Fitting a nanobody to the helical face of a histidine kinase protein

A helical surface that mixes greasy side chains with glutamates and other polar groups poses a chemical problem: a binder must cover hydrophobic patches without leaving polar atoms cut off from both water and partners. Here that surface belongs to a signal transduction histidine kinase dimerisation/phosphoacceptor domain-containing protein from Gammaproteobacteria, and the binder is a nanobody (VHH).

Target, possibly a single domain of the protein: MAIASAVRALLHELATPLTVLMSASDILHNRTPDVIQQSLDELRDISHQFGREVVELRTNLPNRIDQQSAVQAAAQIQQWVTDRQRHAIRLAELVGEIQAAAIHLPEPLLDKLLNQSLFGGLSELERVLSRLATLQAGDLESFE

Starting nanobody: EVQLVESGGGLVQAGGSLRLSCVASGITVEGALMAWYRQPPGNERDWVATILGQLIAYADSVKGRFTVSRDNAKNTLYLQMNSLEPEDTATYYCWDYKSNIWGQGTLVTVSS

In silico complex, binder last:
Amino acid sequence: MAIASAVRALLHELATPLTVLMSASDILHNRTPDVIQQSLDELRDISHQFGREVVELRTNLPNRIDQQSAVQAAAQIQQWVTDRQRHAIRLAELVGEIQAAAIHLPEPLLDKLLNQSLFGGLSELERVLSRLATLQAGDLESFE
Amino acid sequence: EVQLVESGGGLVQAGGSLRLSCVASGITVEGALMAWYRQPPGNERDWVATILGQLIAYADSVKGRFTVSRDNAKNTLYLQMNSLEPEDTATYYCWDYKSNIWGQGTLVTVSS
């Protein structure tokens, strides 16, 4: 019995928001105001660490699963999300701090950094983490 | 058509409390990424707090004193402000990410 493609798809869905957050400072290129440089650096580091942890979780999922293992795997994924809640909160704090400090950027650059990258990435990250936090054993089972 | 209306501001002595409301129309507050900002007189807008689902984040300057919550039945976002300090004096704004709409603001004045 293969692991449900829906679970692997959810883990894969984390890649995009984490990549967007990790790459946010690239939008500015060498134009980053000094006052937000440390916050952008921390945001990049946390996002990168999160991405490595997602890859680790995905790699450690078994290719085959029985019903008892599906219960255990769902619980492990839920705990994995719980253990990383502090990182998600810190990312949200950094996004808010960057928004406040970045208000002087030209409007097109401000929109790209804040709405398309930072807040967009944060919104998608939370959506996927919420789905992972509520996984049940039935969500892991596939009959393909 | 998205409209955010803040209320509950006023004059309060240091150490006091106020509760701000942001009544939304044209969007659903439940599940929305929304935030509180403030603009001190003569200064730029500062971030105060963000709410998104179960995720709530606060600026260091307000952690432990301010609490964000919402009432989905009233489609309203709240900011409970306790242990107010004179440096909390500002116009407070509610903001919605998806619409990029700001409220008109509500003035909070904290006297010593």

All structures and effects come from comparing computed models, and none is measured. Numbering runs sequentially along each chain, without an antibody scheme. Every mutation is in the nanobody, whose binding loops are CDR1, CDR2 and CDR3. Each mutant is made from, and compared with, the current lead, meaning the best design so far.

1. This mutant has serine in place of Gln54, a CDR2 residue that grazes target Glu126. True or false: it is predicted to bind less tightly than the starting design. Prediction: false; binding is roughly equal. Serine also only brushes Glu126, which suggests that the longer glutamine adds little. The starting design remains the current lead.

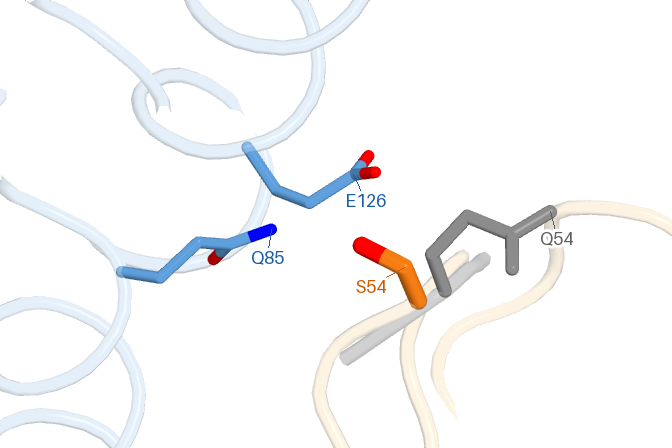
Serine in place of Gln54, with the old side chain gray, the new one orange, and target Gln85 and Glu126 blue. Here and below, any dashes link polar atoms that lie close in one sampled model; the text follows the consensus of the predictions, so the two can differ.

2. In CDR2, Leu55 rests against target Ala88, Ile89 and Glu126, while Ile56 just reaches target Ile89. In which direction does glutamine in place of Leu55, with alanine in place of Ile56, push modelled binding? Prediction: sharply downward. No reliable bound arrangement emerges. Losing leucine's hydrophobic contact is a plausible cause, but this mutant cannot separate the two mutations. Neither is kept.

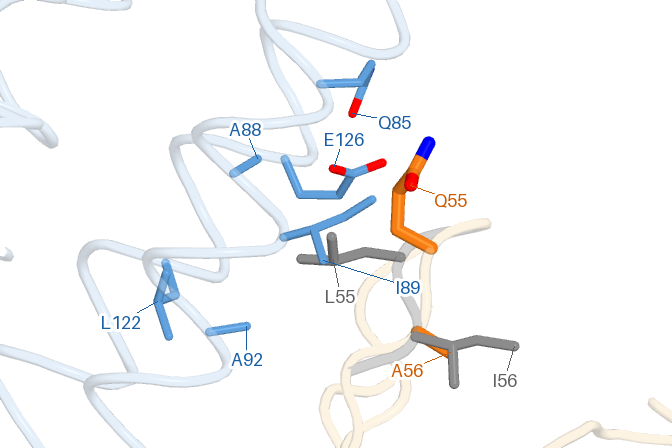
Glutamine in place of Leu55 and alanine in place of Ile56, near target Ala88, Ile89 and Glu126.

3. Ala57 in CDR2 lies against target Ala92 and Glu93. Tyr97 in CDR3 contacts target Asn115 and Phe119 and hydrogen-bonds to the backbone of Asn115 and Gly120. In your opinion, does valine in place of Ala57, with leucine in place of Tyr97, push predicted affinity up or down? Prediction: far down. The nanobody cannot be placed with confidence, and the pair is dropped. Crowding by valine, loss of tyrosine's hydrogen bonds, or both could be responsible.

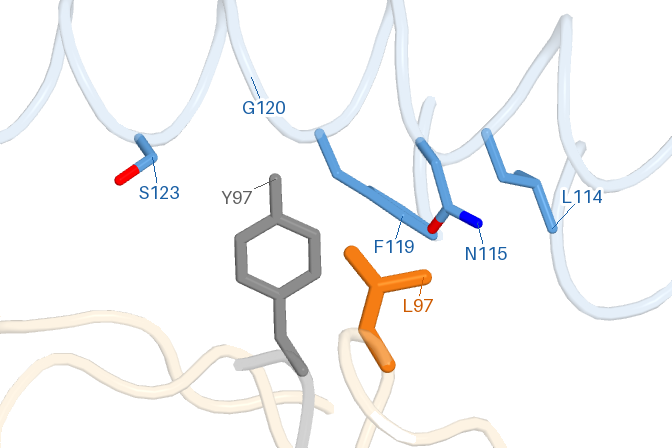
Leucine in place of Tyr97, near target Asn115, Phe119 and Gly120.

4. This mutant puts tryptophan in place of Leu55, which touches target Ala88, Ile89 and Glu126. True or false: its expected binding is weaker than the current lead's. Prediction: false; the two are about level. Tryptophan keeps Ala88 and Glu126, leaves Ile89, and reaches target Leu125 and Leu129. It appears to trade one hydrophobic patch for another, and leucine stays.

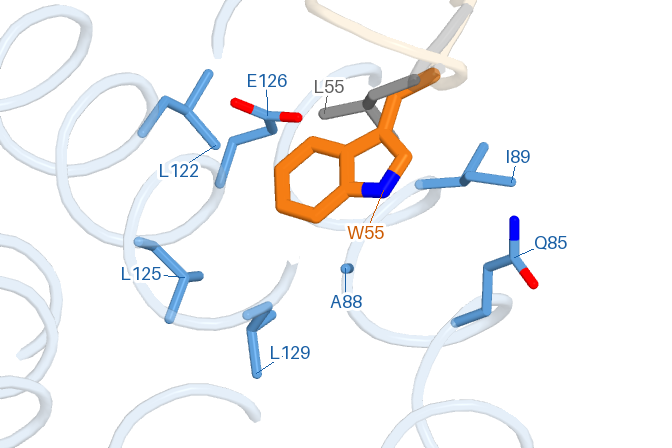
Tryptophan in place of Leu55, near target Ala88, Leu125, Glu126 and Leu129.

5. Binder Leu55 meets target Ala88, Ile89 and Glu126, and binder Tyr97 meets target Asn115, Phe119 and Gly120. Which way does isoleucine in place of Leu55, with threonine in place of Tyr97, move computed binding? Prediction: downward. Isoleucine keeps leucine's partners, but threonine retains only Phe119 and makes no backbone hydrogen bonds. Binder Glu44 also stops packing against target His104. The contacts point toward threonine, though neither mutation is tested alone. Both are discarded.

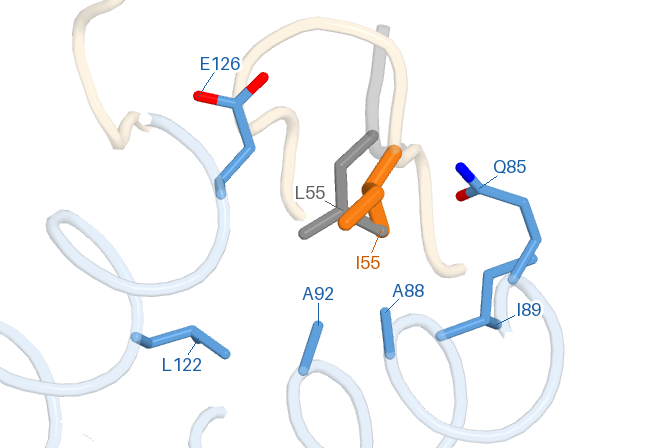
Isoleucine in place of Leu55, near target Ala88, Ile89 and Glu126.

6. Leu52 in CDR2 nestles against target Leu122, Ser123 and Glu126. Would you expect tyrosine in place of Leu52 to raise or lower modelled affinity? Prediction: lower it greatly. There is no dependable complex to inspect, but a long, rigid ring may not fit where leucine meets the helix. Leucine is retained.

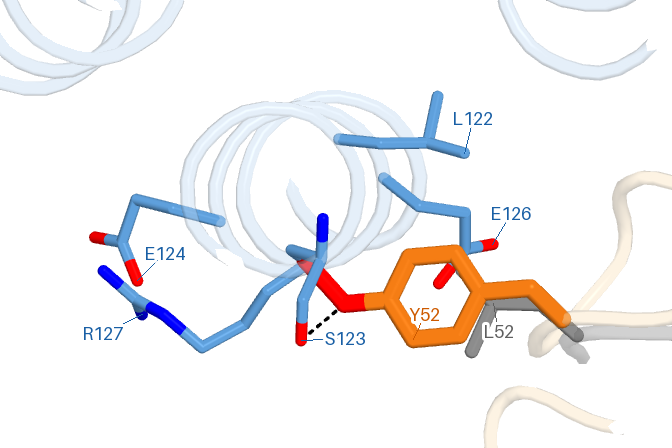
Tyrosine in place of Leu52, near target Leu122, Ser123 and Glu126.

7. This mutant has asparagine in place of Leu55, the residue covering target Ala88, Ile89 and Glu126. True or false: it is predicted to bind less tightly than the current lead. Prediction: true, it binds less tightly. Asparagine hydrogen-bonds to target Gln85 and Glu126 and still touches Ile89, but loses Ala88, while binder Tyr97 gains packing against target Gly120. The new bonds probably fail to repay lost hydrophobic burial, since an amide already bonds well to water. Leucine stays.

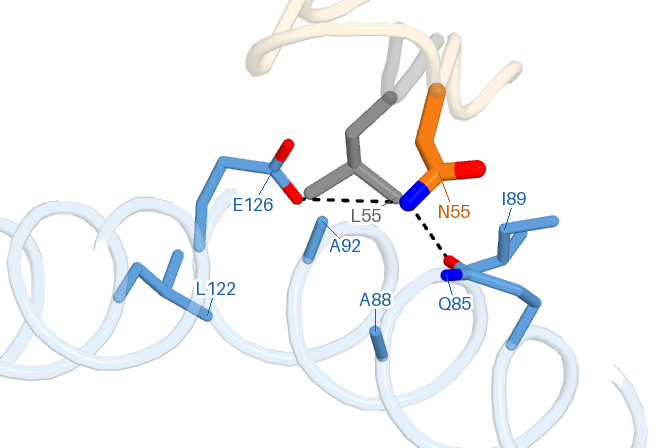
Asparagine in place of Leu55, near target Gln85, Ile89 and Glu126.

8. Leu33 in CDR1 leans on target Phe119, and binder Gln54 skims target Glu126. In which direction does methionine in place of Leu33, with serine in place of Gln54, push computed binding? Prediction: upward. Methionine keeps Phe119 and extends to target Ser123, while serine scarcely meets Glu126. Because serine alone makes little difference in mutant 1, methionine's longer reach is the likelier cause. Both mutations pass into the current lead.

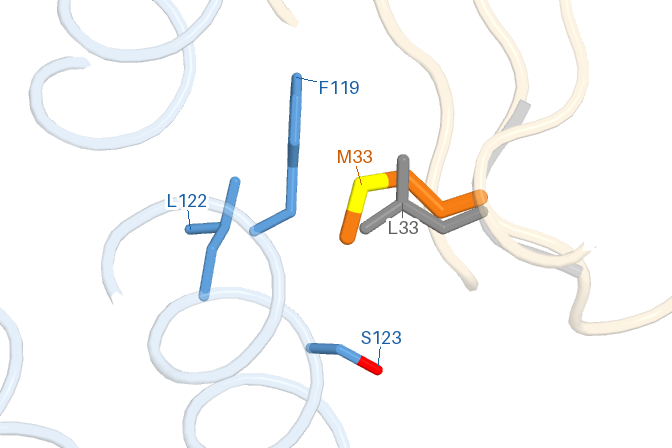
Methionine in place of Leu33, near target Phe119, Leu122 and Ser123.

9. Binder Tyr97 now rests on target Phe119 and hydrogen-bonds to the backbone of Asn115 and Gly120. What is your view: does proline in place of Tyr97 send predicted affinity up or down? Prediction: down, by a wide margin. The model finds no convincing way to seat the nanobody. Proline restricts the backbone and lacks an amide hydrogen, so it may distort CDR3. It is not carried forward.

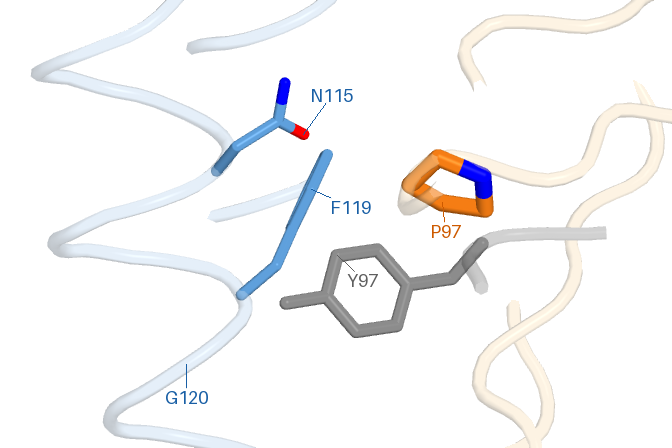
Proline in place of Tyr97, near target Asn115, Phe119 and Gly120.

10. This mutant combines methionine in place of Leu52, which contacts target Leu122 and Glu126, with arginine in place of Trp95, a CDR3 residue lying against target Phe119. True or false: modelled binding is weaker than the current lead's. Prediction: true, and much weaker. The bound position becomes uncertain. Exchanging an aromatic ring for a charge beside Phe119 could be costly, although methionine may share the blame. Both are dropped.

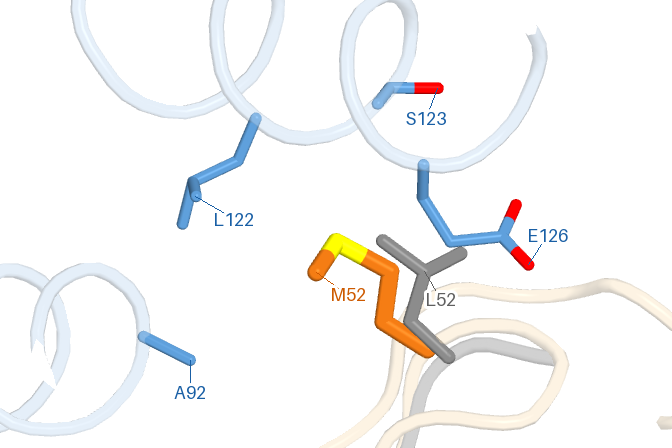
Methionine in place of Leu52, near target Leu122, Ser123 and Glu126.

11. Binder Met33 touches target Phe119 and Ser123. Which way does tyrosine in place of Met33 push expected binding? Prediction: upward. Tyrosine holds those partners and adds target Leu122, although binder Tyr97 loses its hydrogen bond to the target's Asn115 backbone. A broad ring probably covers this largely hydrophobic patch more fully. This mutant becomes the current lead.

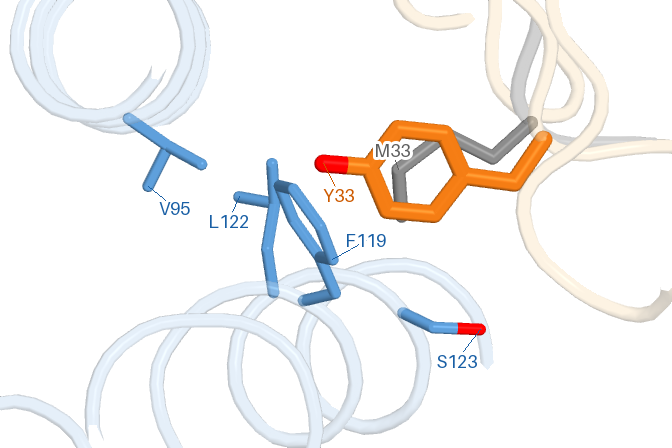
Tyrosine in place of Met33, near target Phe119, Leu122 and Ser123.

12. Binder Leu55 now sits among target Ala88, Ile89, Ala92 and Glu126. Do you think glutamine in place of Leu55, on its own, pushes computed affinity up or down? Prediction: steeply down. No trustworthy complex results, even with binder Ile56 intact. Together with the asparagine and tryptophan mutants, this suggests that hydrophobic character matters more here than exact size. The current lead stands.

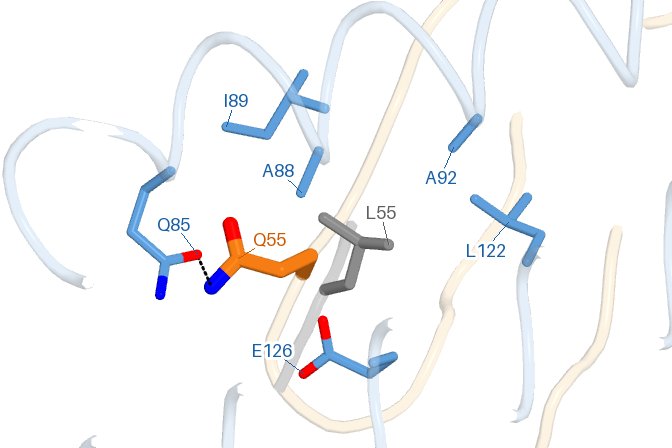
Glutamine in place of Leu55, near target Ala88, Ile89, Ala92 and Glu126.

13. This mutant has glutamate in place of Tyr97, which in the current lead simply rests against target Phe119. True or false: it is predicted to bind less tightly. Prediction: false; it binds more tightly. Glutamate still touches Phe119, so its own contacts do not explain the gain. Elsewhere, binder Tyr37 reaches target Ala100, binder Trp95 reaches target Gln99, and binder Ser54 gains a hydrogen bond to target Glu126. The whole nanobody may settle a little differently. Glu97 joins the current lead.

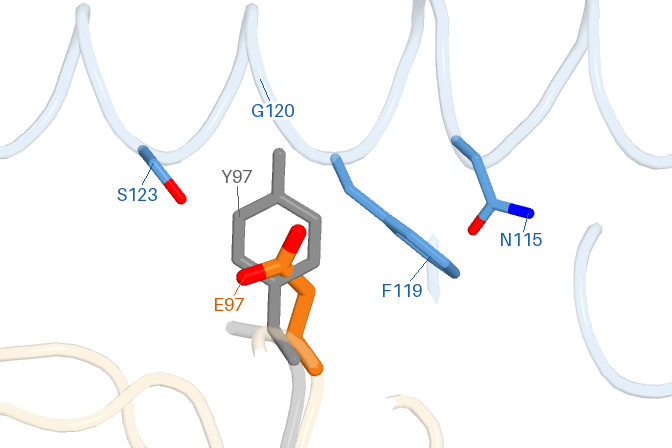
Glutamate in place of Tyr97, near target Asn115, Phe119 and Gly120.

14. Tyr58 in CDR2 makes only glancing contact with target Glu93. In which direction does arginine in place of Tyr58 push modelled binding? Prediction: nowhere; it stays about level. Arginine remains peripheral and forms no salt bridge with Glu93, which may be why its charge brings no benefit. Binder Ser54 loses a hydrogen bond to target Glu126 at no evident cost. Tyrosine stays.

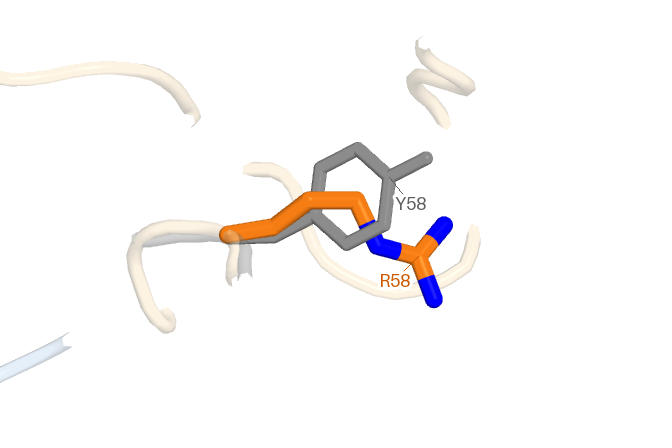
Arginine in place of Tyr58, with no target residue close enough to draw.

15. Binder Tyr33 now covers target Phe119 and Leu122. In your opinion, does leucine in place of Tyr33, restoring the starting residue, push predicted affinity up or down? Prediction: far down. Leucine touches Phe119 but misses Leu122, and binder Ser54 loses both its backbone and side-chain hydrogen bonding to target Glu126. The ring may therefore help position CDR2 as well as cover its own patch. Tyr33 is kept.

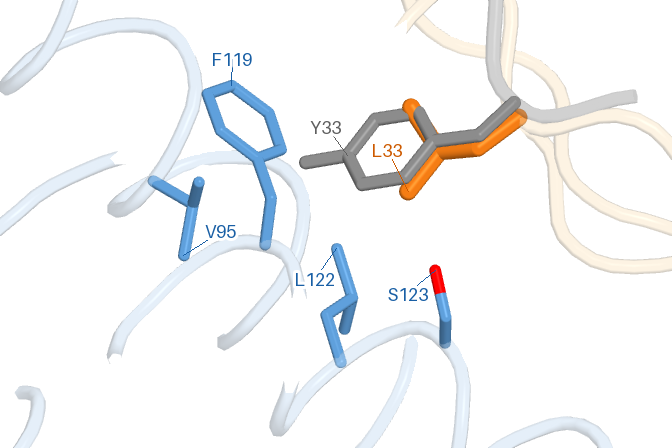
Leucine in place of Tyr33, near target Phe119 and Leu122.

16. This mutant puts serine in place of Tyr58, which hardly reaches target Glu93. True or false: expected binding is weaker than the current lead's. Prediction: false; it is roughly equal. Serine's contact with Glu93 is just as faint, so the ring seems to contribute little to the interface. The current lead is unchanged.

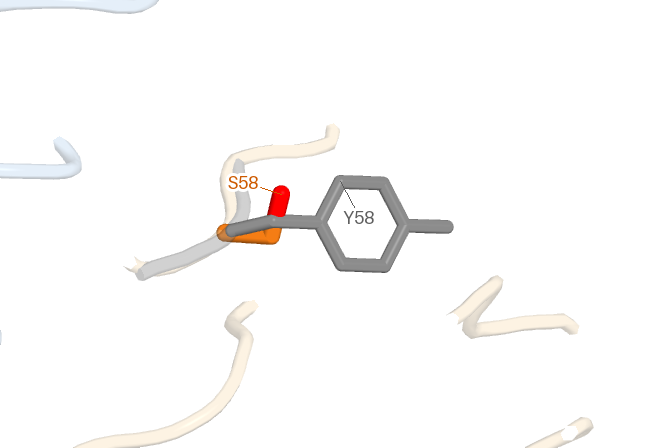
Serine in place of Tyr58, with no target residue near enough to show.

17. Binder Ile56 only brushes target Ile89. Which way does arginine in place of Ile56 move computed binding? Prediction: nowhere much; it stays put. Arginine likewise grazes Ile89, and binder Ser54 gives up a hydrogen bond to target Glu126. The side chain probably faces water, where a charge is easily accommodated. The mutation is not adopted.

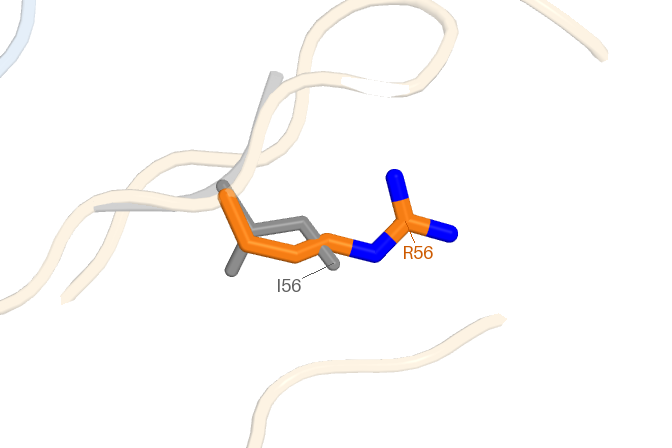
Arginine in place of Ile56, with no target residue within drawing range.

18. This mutant has valine in place of Ile56, shortening the side chain that skims target Ile89. Would you say modelled affinity goes up or down? Prediction: neither, it seems. Valine makes the same marginal contact, consistent with a position at the rim of the interface. Isoleucine stays.

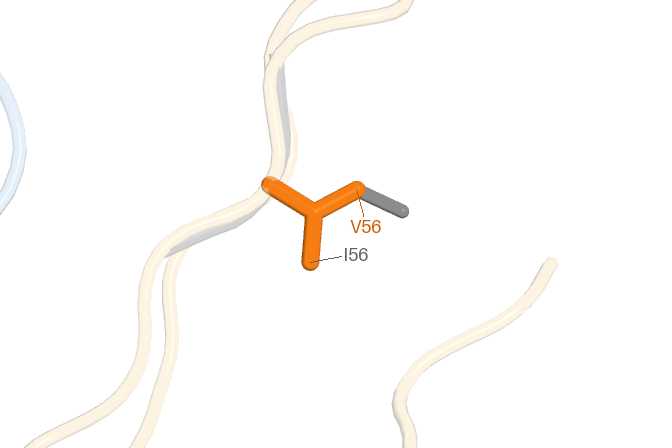
Valine in place of Ile56, with no target residue close enough to appear.

The best design overall is mutant 13, predicted to bind far better than the starting nanobody and with a confidently modelled interface. It carries tyrosine in place of Leu33, serine in place of Gln54 and glutamate in place of Tyr97.

Final nanobody: EVQLVESGGGLVQAGGSLRLSCVASGITVEGAYMAWYRQPPGNERDWVATILGSLIAYADSVKGRFTVSRDNAKNTLYLQMNSLEPEDTATYYCWDEKSNIWGQGTLVTVSS

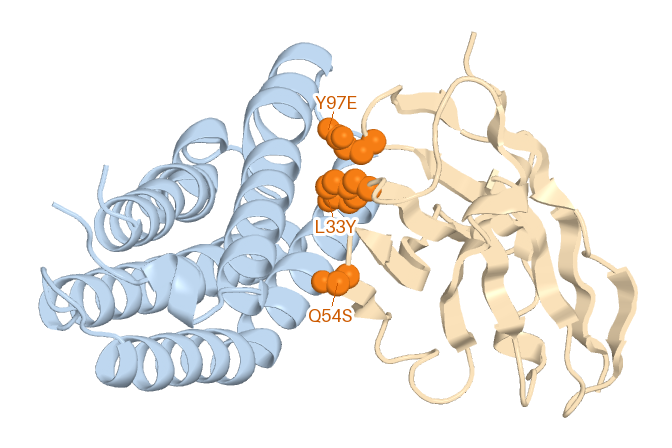
The whole final complex, with the target pale blue, the binder pale orange, and side chains that differ from the start as orange spheres.

What does this target want from a binder? The predictions favor hydrophobic cover for two patches. Over target Phe119 and Leu122, they prefer tyrosine at binder position 33 to methionine or leucine, alongside binder Leu52 and Trp95. Over target Ala88, Ile89 and Ala92, they favor a hydrophobic residue at binder position 55, where leucine and tryptophan fare alike, with the small Ala57 nearby. Trp95 and Ala57 are changed only in paired mutants, so the case for keeping each is less direct.

Polar contacts complete the modelled interface. Binder Ser54 hydrogen-bonds to target Glu126. From the nanobody framework, Tyr37 and Glu44 hydrogen-bond to target Gln99 and His104 respectively, Lys63 forms a salt bridge with target Glu93, and Trp47 lies across target Glu93, Gly96 and Glu97; these framework roles go untested. At binder position 97, glutamate is favored over tyrosine with Tyr33 and Ser54 present, apparently for indirect reasons.

The predictions argue against polar amides at binder position 55, tyrosine at 52, proline at 97 and a return to leucine at 33. Positions 56 and 58 tolerate each single mutation tried, but none brings a predicted gain.